# Fitting a minibinder to a Sporosarcina GP-PDE domain-containing protein

The binder covers a surface of helices and loops on its target, a GP-PDE domain-containing protein from Sporosarcina. Aromatic and aliphatic side chains lie there among acidic groups and arginines. The binder has 64 residues, forming two helices and a closing loop.

Target sequence: MKVLKVVTLLLLFLSGCSPTYKQPVSLPSEPFLVIAHRGASAYAPAHTFPSYELAIEMGAHYIELDLHRTKDGKLVVLHNDSIELNGSELEIDEITSDTLSAFKPAEEFNQPTNQFASQRFASLRVPSLEQVLREFGDSTNYYIEIKSPERYPGIEQQLIDQLDGHHLLDRDDPIPKVIIQSFSSDSLKKVHELSPATPLIQLYSLKEKAKLSPSKLKQVSQYASGVGVNAEVVTKQLVETVHQAGLAIHPFTVNESEQASTLISLGVNGVFTDRPDLIINLLHQPSE

Starting binder: MSRRERRRRRRRARLRELVRAMLAASAERRRRGYSDDDIFDHPAPYVNEYWDIADESGDFGDYE

Structure prediction before any mutation:
Amino acid sequence: MKVLKVVTLLLLFLSGCSPTYKQPVSLPSEPFLVIAHRGASAYAPAHTFPSYELAIEMGAHYIELDLHRTKDGKLVVLHNDSIELNGSELEIDEITSDTLSAFKPAEEFNQPTNQFASQRFASLRVPSLEQVLREFGDSTNYYIEIKSPERYPGIEQQLIDQLDGHHLLDRDDPIPKVIIQSFSSDSLKKVHELSPATPLIQLYSLKEKAKLSPSKLKQVSQYASGVGVNAEVVTKQLVETVHQAGLAIHPFTVNESEQASTLISLGVNGVFTDRPDLIINLLHQPSE
Amino acid sequence: MSRRERRRRRRRARLRELVRAMLAASAERRRRGYSDDDIFDHPAPYVNEYWDIADESGDFGDYE
């Protein structure tokens, strides 16, 4: 008993003096994750409240958000680095949130050839991250992409502070309340230092297929919990290689039942989809 | 709970019920031997009904 107490005290002191390795959070093996790519964006304008609300009602596990920051420091949700206003292309980091408020995100969606086009979307605006978190709160989970960190100095800390202010970090939920993704490994490493309990996803473009090697994935596993890849590059061997590195794999963008069924059979852990209803229905096939 | 909040809860309950009915109908078609492509080729009727219900409050594009 006395020797065990001395050894325990010594281990605590050694632990306090040794460099500690921050292990990334492992994603749970269940359920299969349905990630609503920009919301239910097949049926409503991307990155708008209608798109997110429909995705939630369809049973998506995550709404996926793309972040940019305006000149006046507001985190805003839209896909592209720039918008077109009155014939001019404007970079998001060079305009204020007031200028951005004139942009109509439903304009492209409302093209006459789109069977889901609707005048009810005409007044939609680009939401801020604050507006999204306030509207949906605990009714969903968030899958958030940090764009181009070199364009937005300090965005990682700003994002973490805003999520913490909404009580969305360091939770004990059955699946993570927040997942953060980026193409930038530097940005993800910074998020890992700021919030080591937040699961991270390393994104790969189609051009980056060569970075999916076992040795490179081992490096990624030091800060990330998974990878996001183009669905076209997914093979049984890739899935096995990613899993052997301790990582989940989430292909994008999966909008067809046959493709989804194939990817599920290959062992992917979730998919990004514009059509959450399609994926949810596939997963809820009754047993006879 | 306010009158506005009660209306919002009823609206959301109706929206959930509509989506569940759509999923059940899709599952029934699959049990009858229809392909998945056939089931999801015609989403517009339930999606348009969803928007009609969602739009009843008049706050569709109002971000505060």
């Amino acid at each position: 008993m006395k020797v065990l107490k001395v050894v325990t005290l010594l281990l605590l002191f050694l632990s306090g003096c040794s460099p500690t390795y921050k292990q990334p959070v492992s994603l749970p093996s269940e359920p299969f994750l349905v990630i609503a790519h920009r919301g239910a964006s097949a049926y409503a304008p991307a990155h708008t409240f209608p798109s997110y609300e429909l995705a939630i009602e369809m049973g998506a596990h995550y709404i996926e958000l793309d972040l940019h920051r305006t000149k006046d420091g507001k985190l805003v949700v839209l896909h592209n680095d720039s918008i077109e206003l009155n014939g001019s292309e404007l970079e998001i980091d060079e305009i204020t949130s007031d200028t951005l408020s004139a942009f109509k995100p439903a304009e492209e969606f409302n093209q006459p050839t789109n069977q889901f086009a609707s005048q009810r979307f005409a007044s939609l605006r680009v939401p801020s991250l604050e507006q999204v978190l306030r509207e949906f709160g605990d009714s969903t989970n968030y899958y958030i992409e940090i764009k181009s960190p070199e364009r937005y100095p300090g965005i990682e800390q700003q994002l973490i502070d805003q999520l913490d202010g909404h009580h969305l970090l360091d939770r004990d939920d059955p699946i993570p309340k927040v997942i953060i993704q980026s193409f930038s490994s530097d940005s993800l490493k910074k998020v890992h230092e700021l919030s080591p309990a937040t699961p991270l996803i390393q994104l790969y473009s189609l051009k980056e297929k060569a970075k999916l090697s076992p040795s490179k994935l081992k490096q990624v596993s030091q800060y990330a919990s998974g990878v996001g890849v183009n669905a076209e590059v997914v093979t049984k061997q890739l899935v096995e290689t990613v899993h052997q590195a301790g990582l989940a794999i989430h292909p994008f963008t999966v909008n067809e039942s046959e493709q989804a069924s194939t990817l599920i059979s290959l062992g992917v852990n979730g998919v990004f989809t514009d059509r959450p209803d399609l994926i949810i229905n596939l997963l809820h096939q009754p047993s006879e | 709970m306010s009158r506005r909040e009660r209306r919002r809860r009823r609206r959301r309950a109706r929206l959930r019920e509509l989506v569940r009915a759509m999923l059940a109908a899709s599952a029934e078609r699959r049990r009858r031997g229809y392909s998945d492509d056939d089931i999801f080729d015609h989403p517009a009727p339930y999606v348009n009904e969803y928007w009609d219900i969602a739009d009843e409050s008049g706050d569709f594009g109002d971000y505060e």

All structures and outcomes here are computed, with each effect judged by comparing predicted interfaces rather than by measurement. Each variant is made from and compared with the working design, the best binder up to that point.

## D55E

What happens when an acid in the binder's second helix grows by one carbon? D55E leaves the ranking about level and is not kept. Both acids form a salt bridge with target R120, and glutamate's extra packing against that arginine brings no evident benefit.

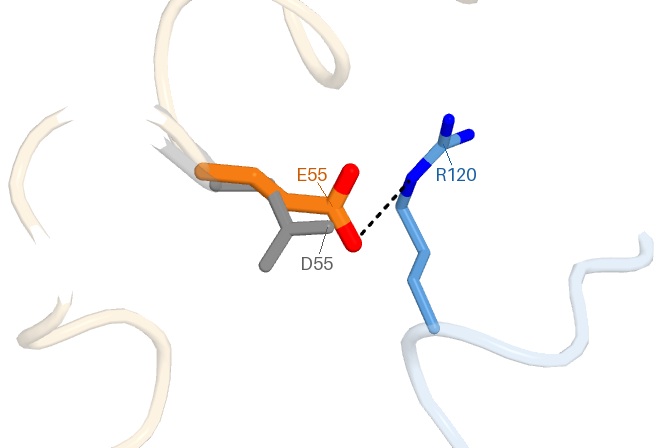
D55E beside target R120, with the old side chain gray, the new one orange and target residues blue. Only one of the repeated predictions is pictured each time, with dashes for its possible hydrogen bonds; a bond that most other predictions lack is treated as absent in the text.

## D41A

How does trimming another second-helix aspartate to alanine fare? D41A is expected to help and enters the working design. The aspartate has no stable partner, and alanine only grazes target Q115. The benefit may be indirect: among other shifts, binder M22 now meets target M58, and binder D36 hydrogen-bonds to the backbone of target S257.

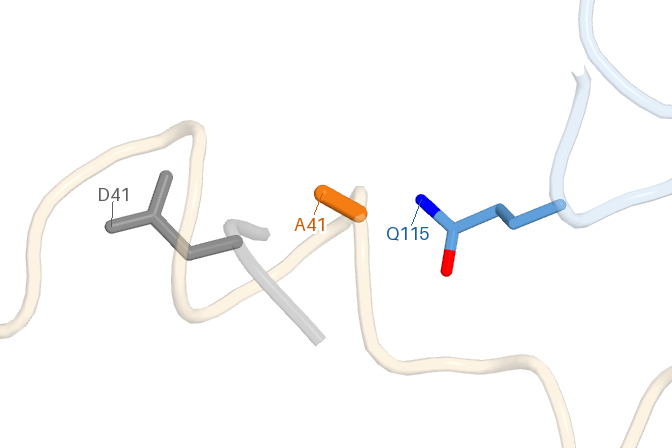
D41A with target Q115.

## V19L, F60Y and Y63F

What do three conservative substitutions do together? V19L, F60Y and Y63F bring a large predicted loss and are dropped. Beforehand, first-helix V19 rests on target E57 and M58, while loop residues F60 and Y63 cover patches around target P50 and F49, respectively. The variant cannot be placed reliably, so its contacts offer no explanation.

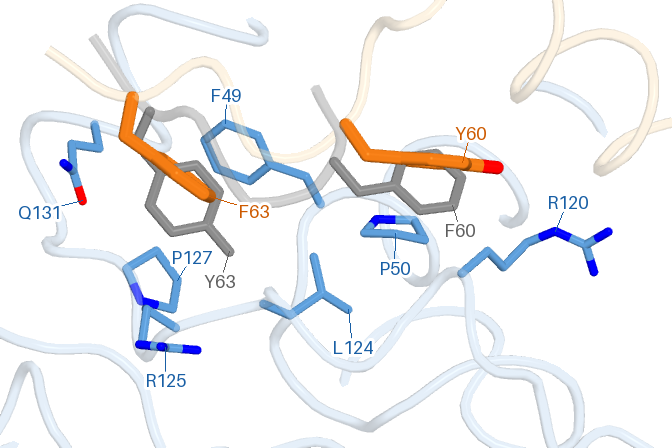
Y63F and F60Y among target F49, P50, R120, R125 and P127.

## R30L and D36E

What if first-helix R30 becomes leucine and second-helix D36 becomes glutamate? The variant ranks higher, and both substitutions carry forward. Binder position 30 trades contacts with target S257 and Q285 for nonpolar packing on L282. Binder E36 keeps the hydrogen bonds to target S257 and replaces a backbone hydrogen bond to R275 with a salt bridge, plausibly through its longer reach. Either substitution could be responsible.

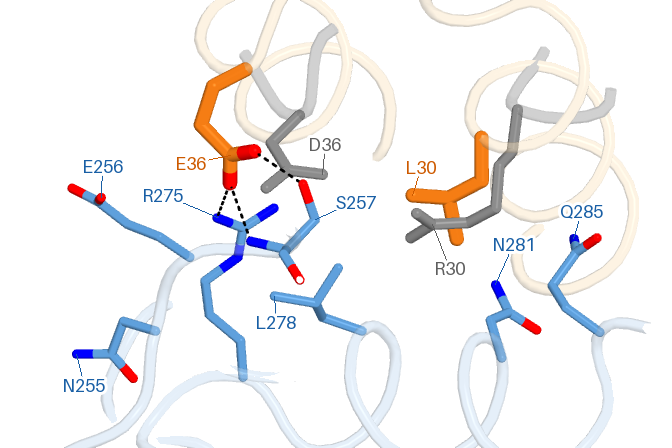
D36E and R30L near target E256, S257, R275, L278 and Q285.

## W51F

Does ring size matter in the second helix? W51F is a predicted gain and is kept. Phenylalanine touches the same target residues as tryptophan (A44, P50, L54, R120 and F121), and a backbone hydrogen bond to R120 appears. The smaller ring may settle more comfortably into this largely nonpolar patch.

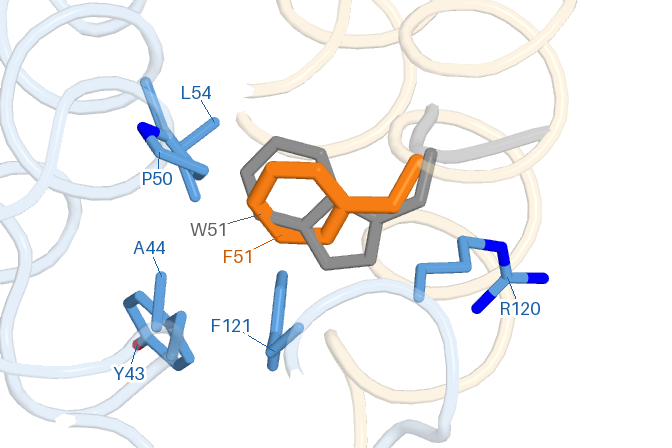
W51F amid target Y43, A44, P50, L54, R120 and F121.

## N48Q and D52L

What comes of altering two second-helix partners of target R120? N48Q with D52L makes little predicted difference, so the working design stands. Binder position 48 gives up its hydrogen bond and merely brushes target Q115, while position 52 exchanges its salt bridge for packing on R120. That packing may offset the lost polar contacts.

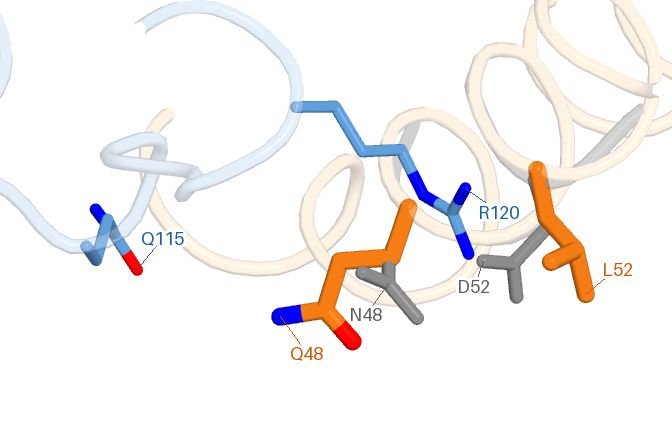
D52L and N48Q with target Q115 and R120.

## L30K

How does lysine compare with leucine at binder position 30? L30K is expected to hurt and is set aside. Leucine lies against target L278 and L282, whereas lysine only skims S257, L282 and Q285. A pair of target leucines probably suits a nonpolar neighbor better than a charged one.

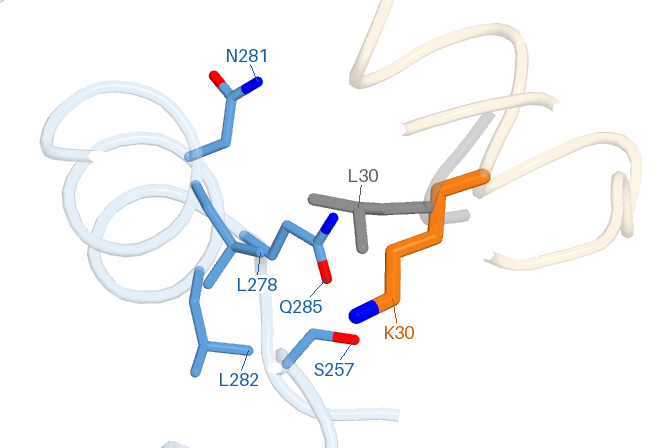
L30K near target S257, L278, L282 and Q285.

## E36Y

What follows when an aromatic ring replaces the acid at binder position 36? E36Y ranks lower, so glutamate stays. Tyrosine leans on target L278 but forfeits the hydrogen bonds to S257 and the salt bridge with R275. This suggests that the carboxylate's polar network is worth more than the new packing.

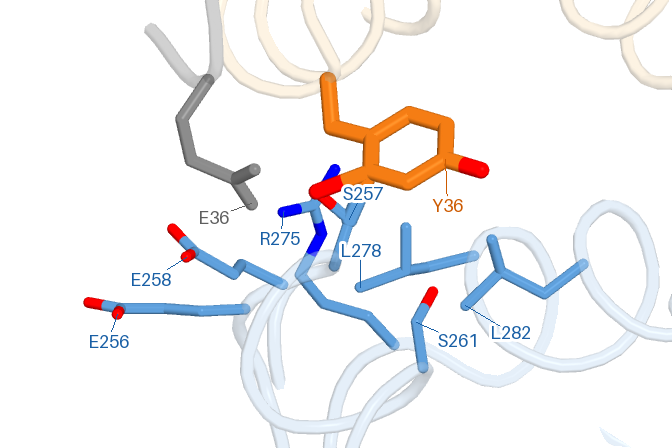
E36Y with target E256, S257, R275 and L278.

## V47L, D62Y and Y63T

How does the binder respond to V47L in the second helix plus D62Y and Y63T in the loop? The result is a predicted gain, and all three join the working design. Binder L47 retains target Y43 and F116 and also reaches L54.

Where D62 has no lasting contact, Y62 lies on target F49, L124 and P127 and hydrogen-bonds to the backbones of F49 and R125. It takes over much of the patch held by binder Y63, while T63 stays free. Moving the tyrosine may improve its fit, although no single substitution is isolated.

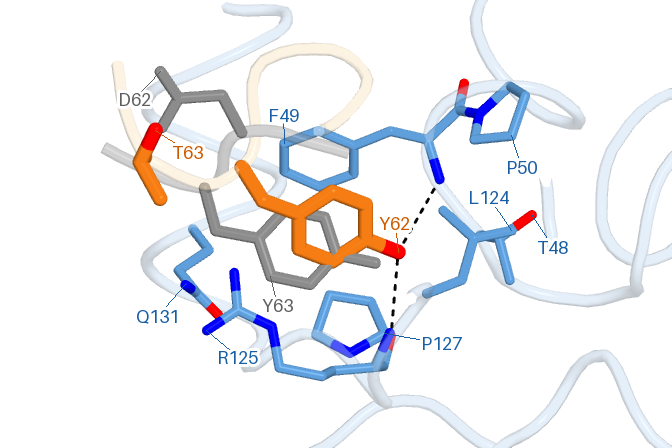
D62Y and Y63T beside target F49, L124, R125 and P127.

## L23F, Y50T and Y62D

What is the effect of adding one ring and removing two? L23F, Y50T and Y62D rank far lower and are discarded. In the working design, first-helix L23 contacts target M58, D277 and N281, second-helix Y50 engages target L54, and Y62 holds the loop against target F49. No trustworthy arrangement emerges for the variant, leaving the cause unresolved.

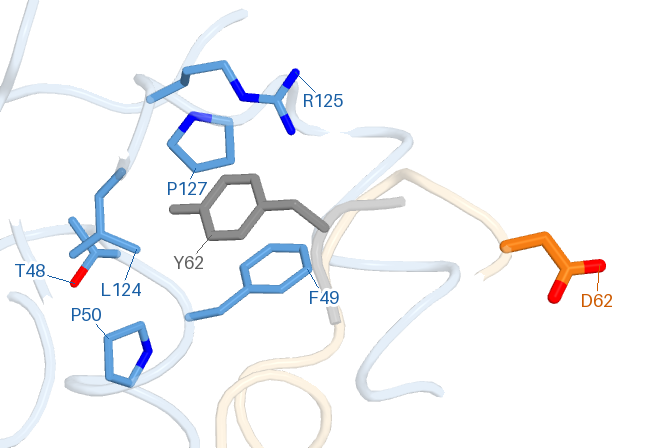
Y62D, with the variant laid onto the earlier design's pose, near target F49, L124, R125 and P127.

## A44K

What does a long side chain do at a lightly engaged second-helix position? A44K is predicted to be roughly neutral and is not adopted. Alanine scarcely reaches target F116, while lysine rests against it and hydrogen-bonds to the Q115 backbone. Losses elsewhere, including the hydrogen bond from binder N48 to target R120, may cancel these additions.

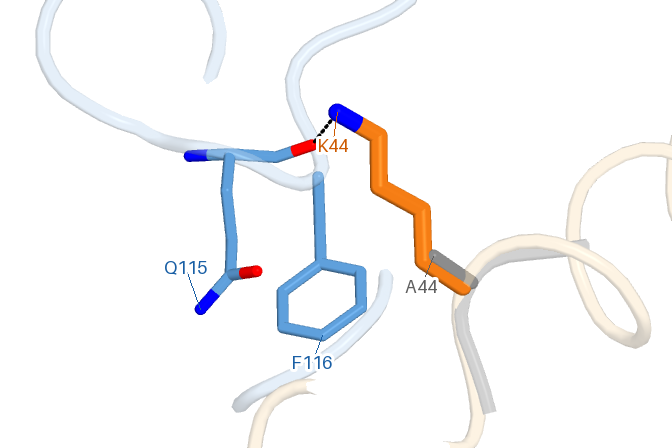
A44K with target Q115 and F116.

## L23F, L47V and D59Q

How do L23F and L47V in the helices combine with D59Q in the loop? They are expected to hurt badly, and none is kept. Binder F23 adds target I280 but loses the backbone hydrogen bond to N281. Binder V47 keeps leucine's partners, and position 59 remains unengaged. Salt bridges from binder R8 and R11 to target E135 and E53 disappear, hinting that the bulky ring shifts the first helix.

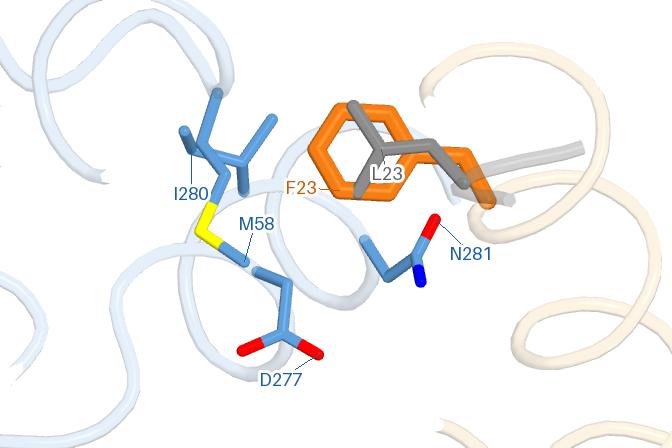
L23F against target M58, D277, I280 and N281.

## L15R, L23F and L47V

And if first-helix L15R accompanies L23F and L47V instead? This is a predicted loss, leaving the working design unchanged. Binder L15 hardly meets target E53 and E57, whereas R15 forms a salt bridge with E53. Binder V47 keeps the same partners, but position 23's backbone hydrogen bond and the R8 and R11 bridges vanish again. The new charge pair may compensate in part.

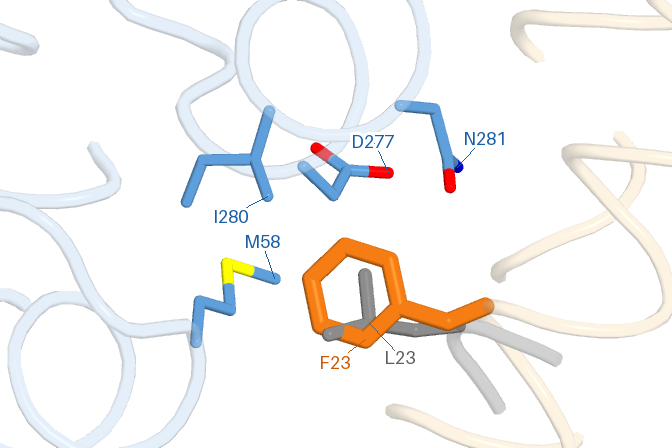
L23F with target M58, D277, I280 and N281.

## L23F and F60M

Where does L23F rank when paired with the loop substitution F60M? It ranks much lower, and neither carries forward. Binder M60 still touches target P50, R120 and F121 but loses L124, and binder F23 again lacks the backbone hydrogen bond. Every variant containing L23F ranks lower, which casts suspicion on the ring, though it is never tested alone.

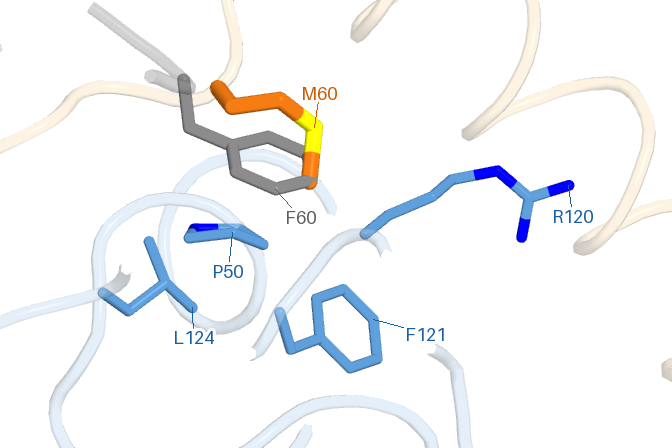
F60M among target P50, R120, F121 and L124.

## R16K, V19M and Y62D

What results from R16K and V19M in the first helix together with Y62D? The predicted loss is large, and the variant is set aside. Binder K16 turns a glancing contact with target E57 into a salt bridge, and binder M19 keeps valine's partners. Binder D62, however, loses all of tyrosine's contacts, making it the likeliest cause, although the R8 and R11 bridges also disappear.

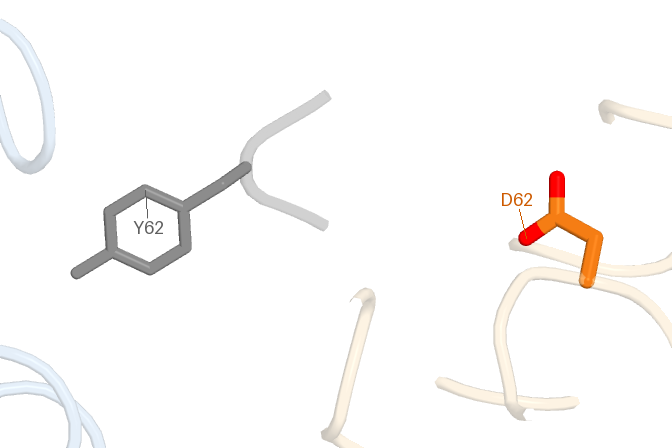
Y62D, with the old binder laid onto the new pose and no target residue near enough to draw.

## What the target favors

The best design carries R30L, D36E, D41A, V47L, W51F, D62Y and Y63T. It ranks far higher than the start, with a confidently predicted interface.

Final binder: MSRRERRRRRRRARLRELVRAMLAASAERLRRGYSEDDIFAHPAPYLNEYFDIADESGDFGYTE

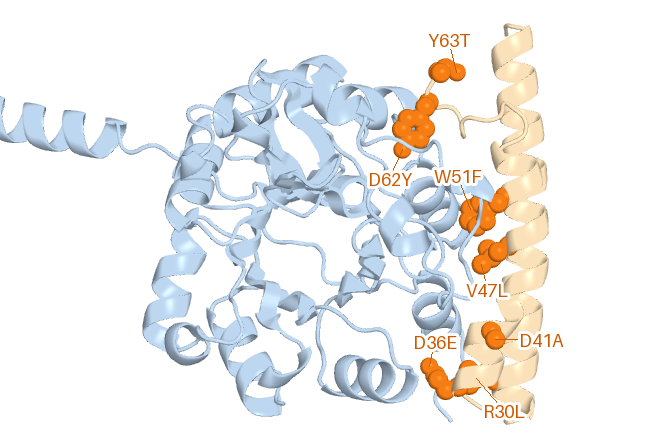
The final complex, with the target pale blue, the binder pale orange and side chains that differ from the start as orange spheres.

The predictions favor a nonpolar center, with binder F40, L47, Y50, F51 and F60 covering target Y43, P50, L54, F116 and F121, and phenylalanine preferred to tryptophan at 51. Beside it, they favor a loop tyrosine at 62 that both packs and hydrogen-bonds to the target backbone.

Elsewhere on the binder, they favor aliphatic residues at 19, 23 and 30, alanine at 41, and glutamate at 36 facing target S257 and R275. Binder R8 and R11 pair with target acids. They argue against lysine at 30 and tyrosine at 36 and, less certainly because these come with other substitutions, against phenylalanine at 23 or removing the tyrosine at 62.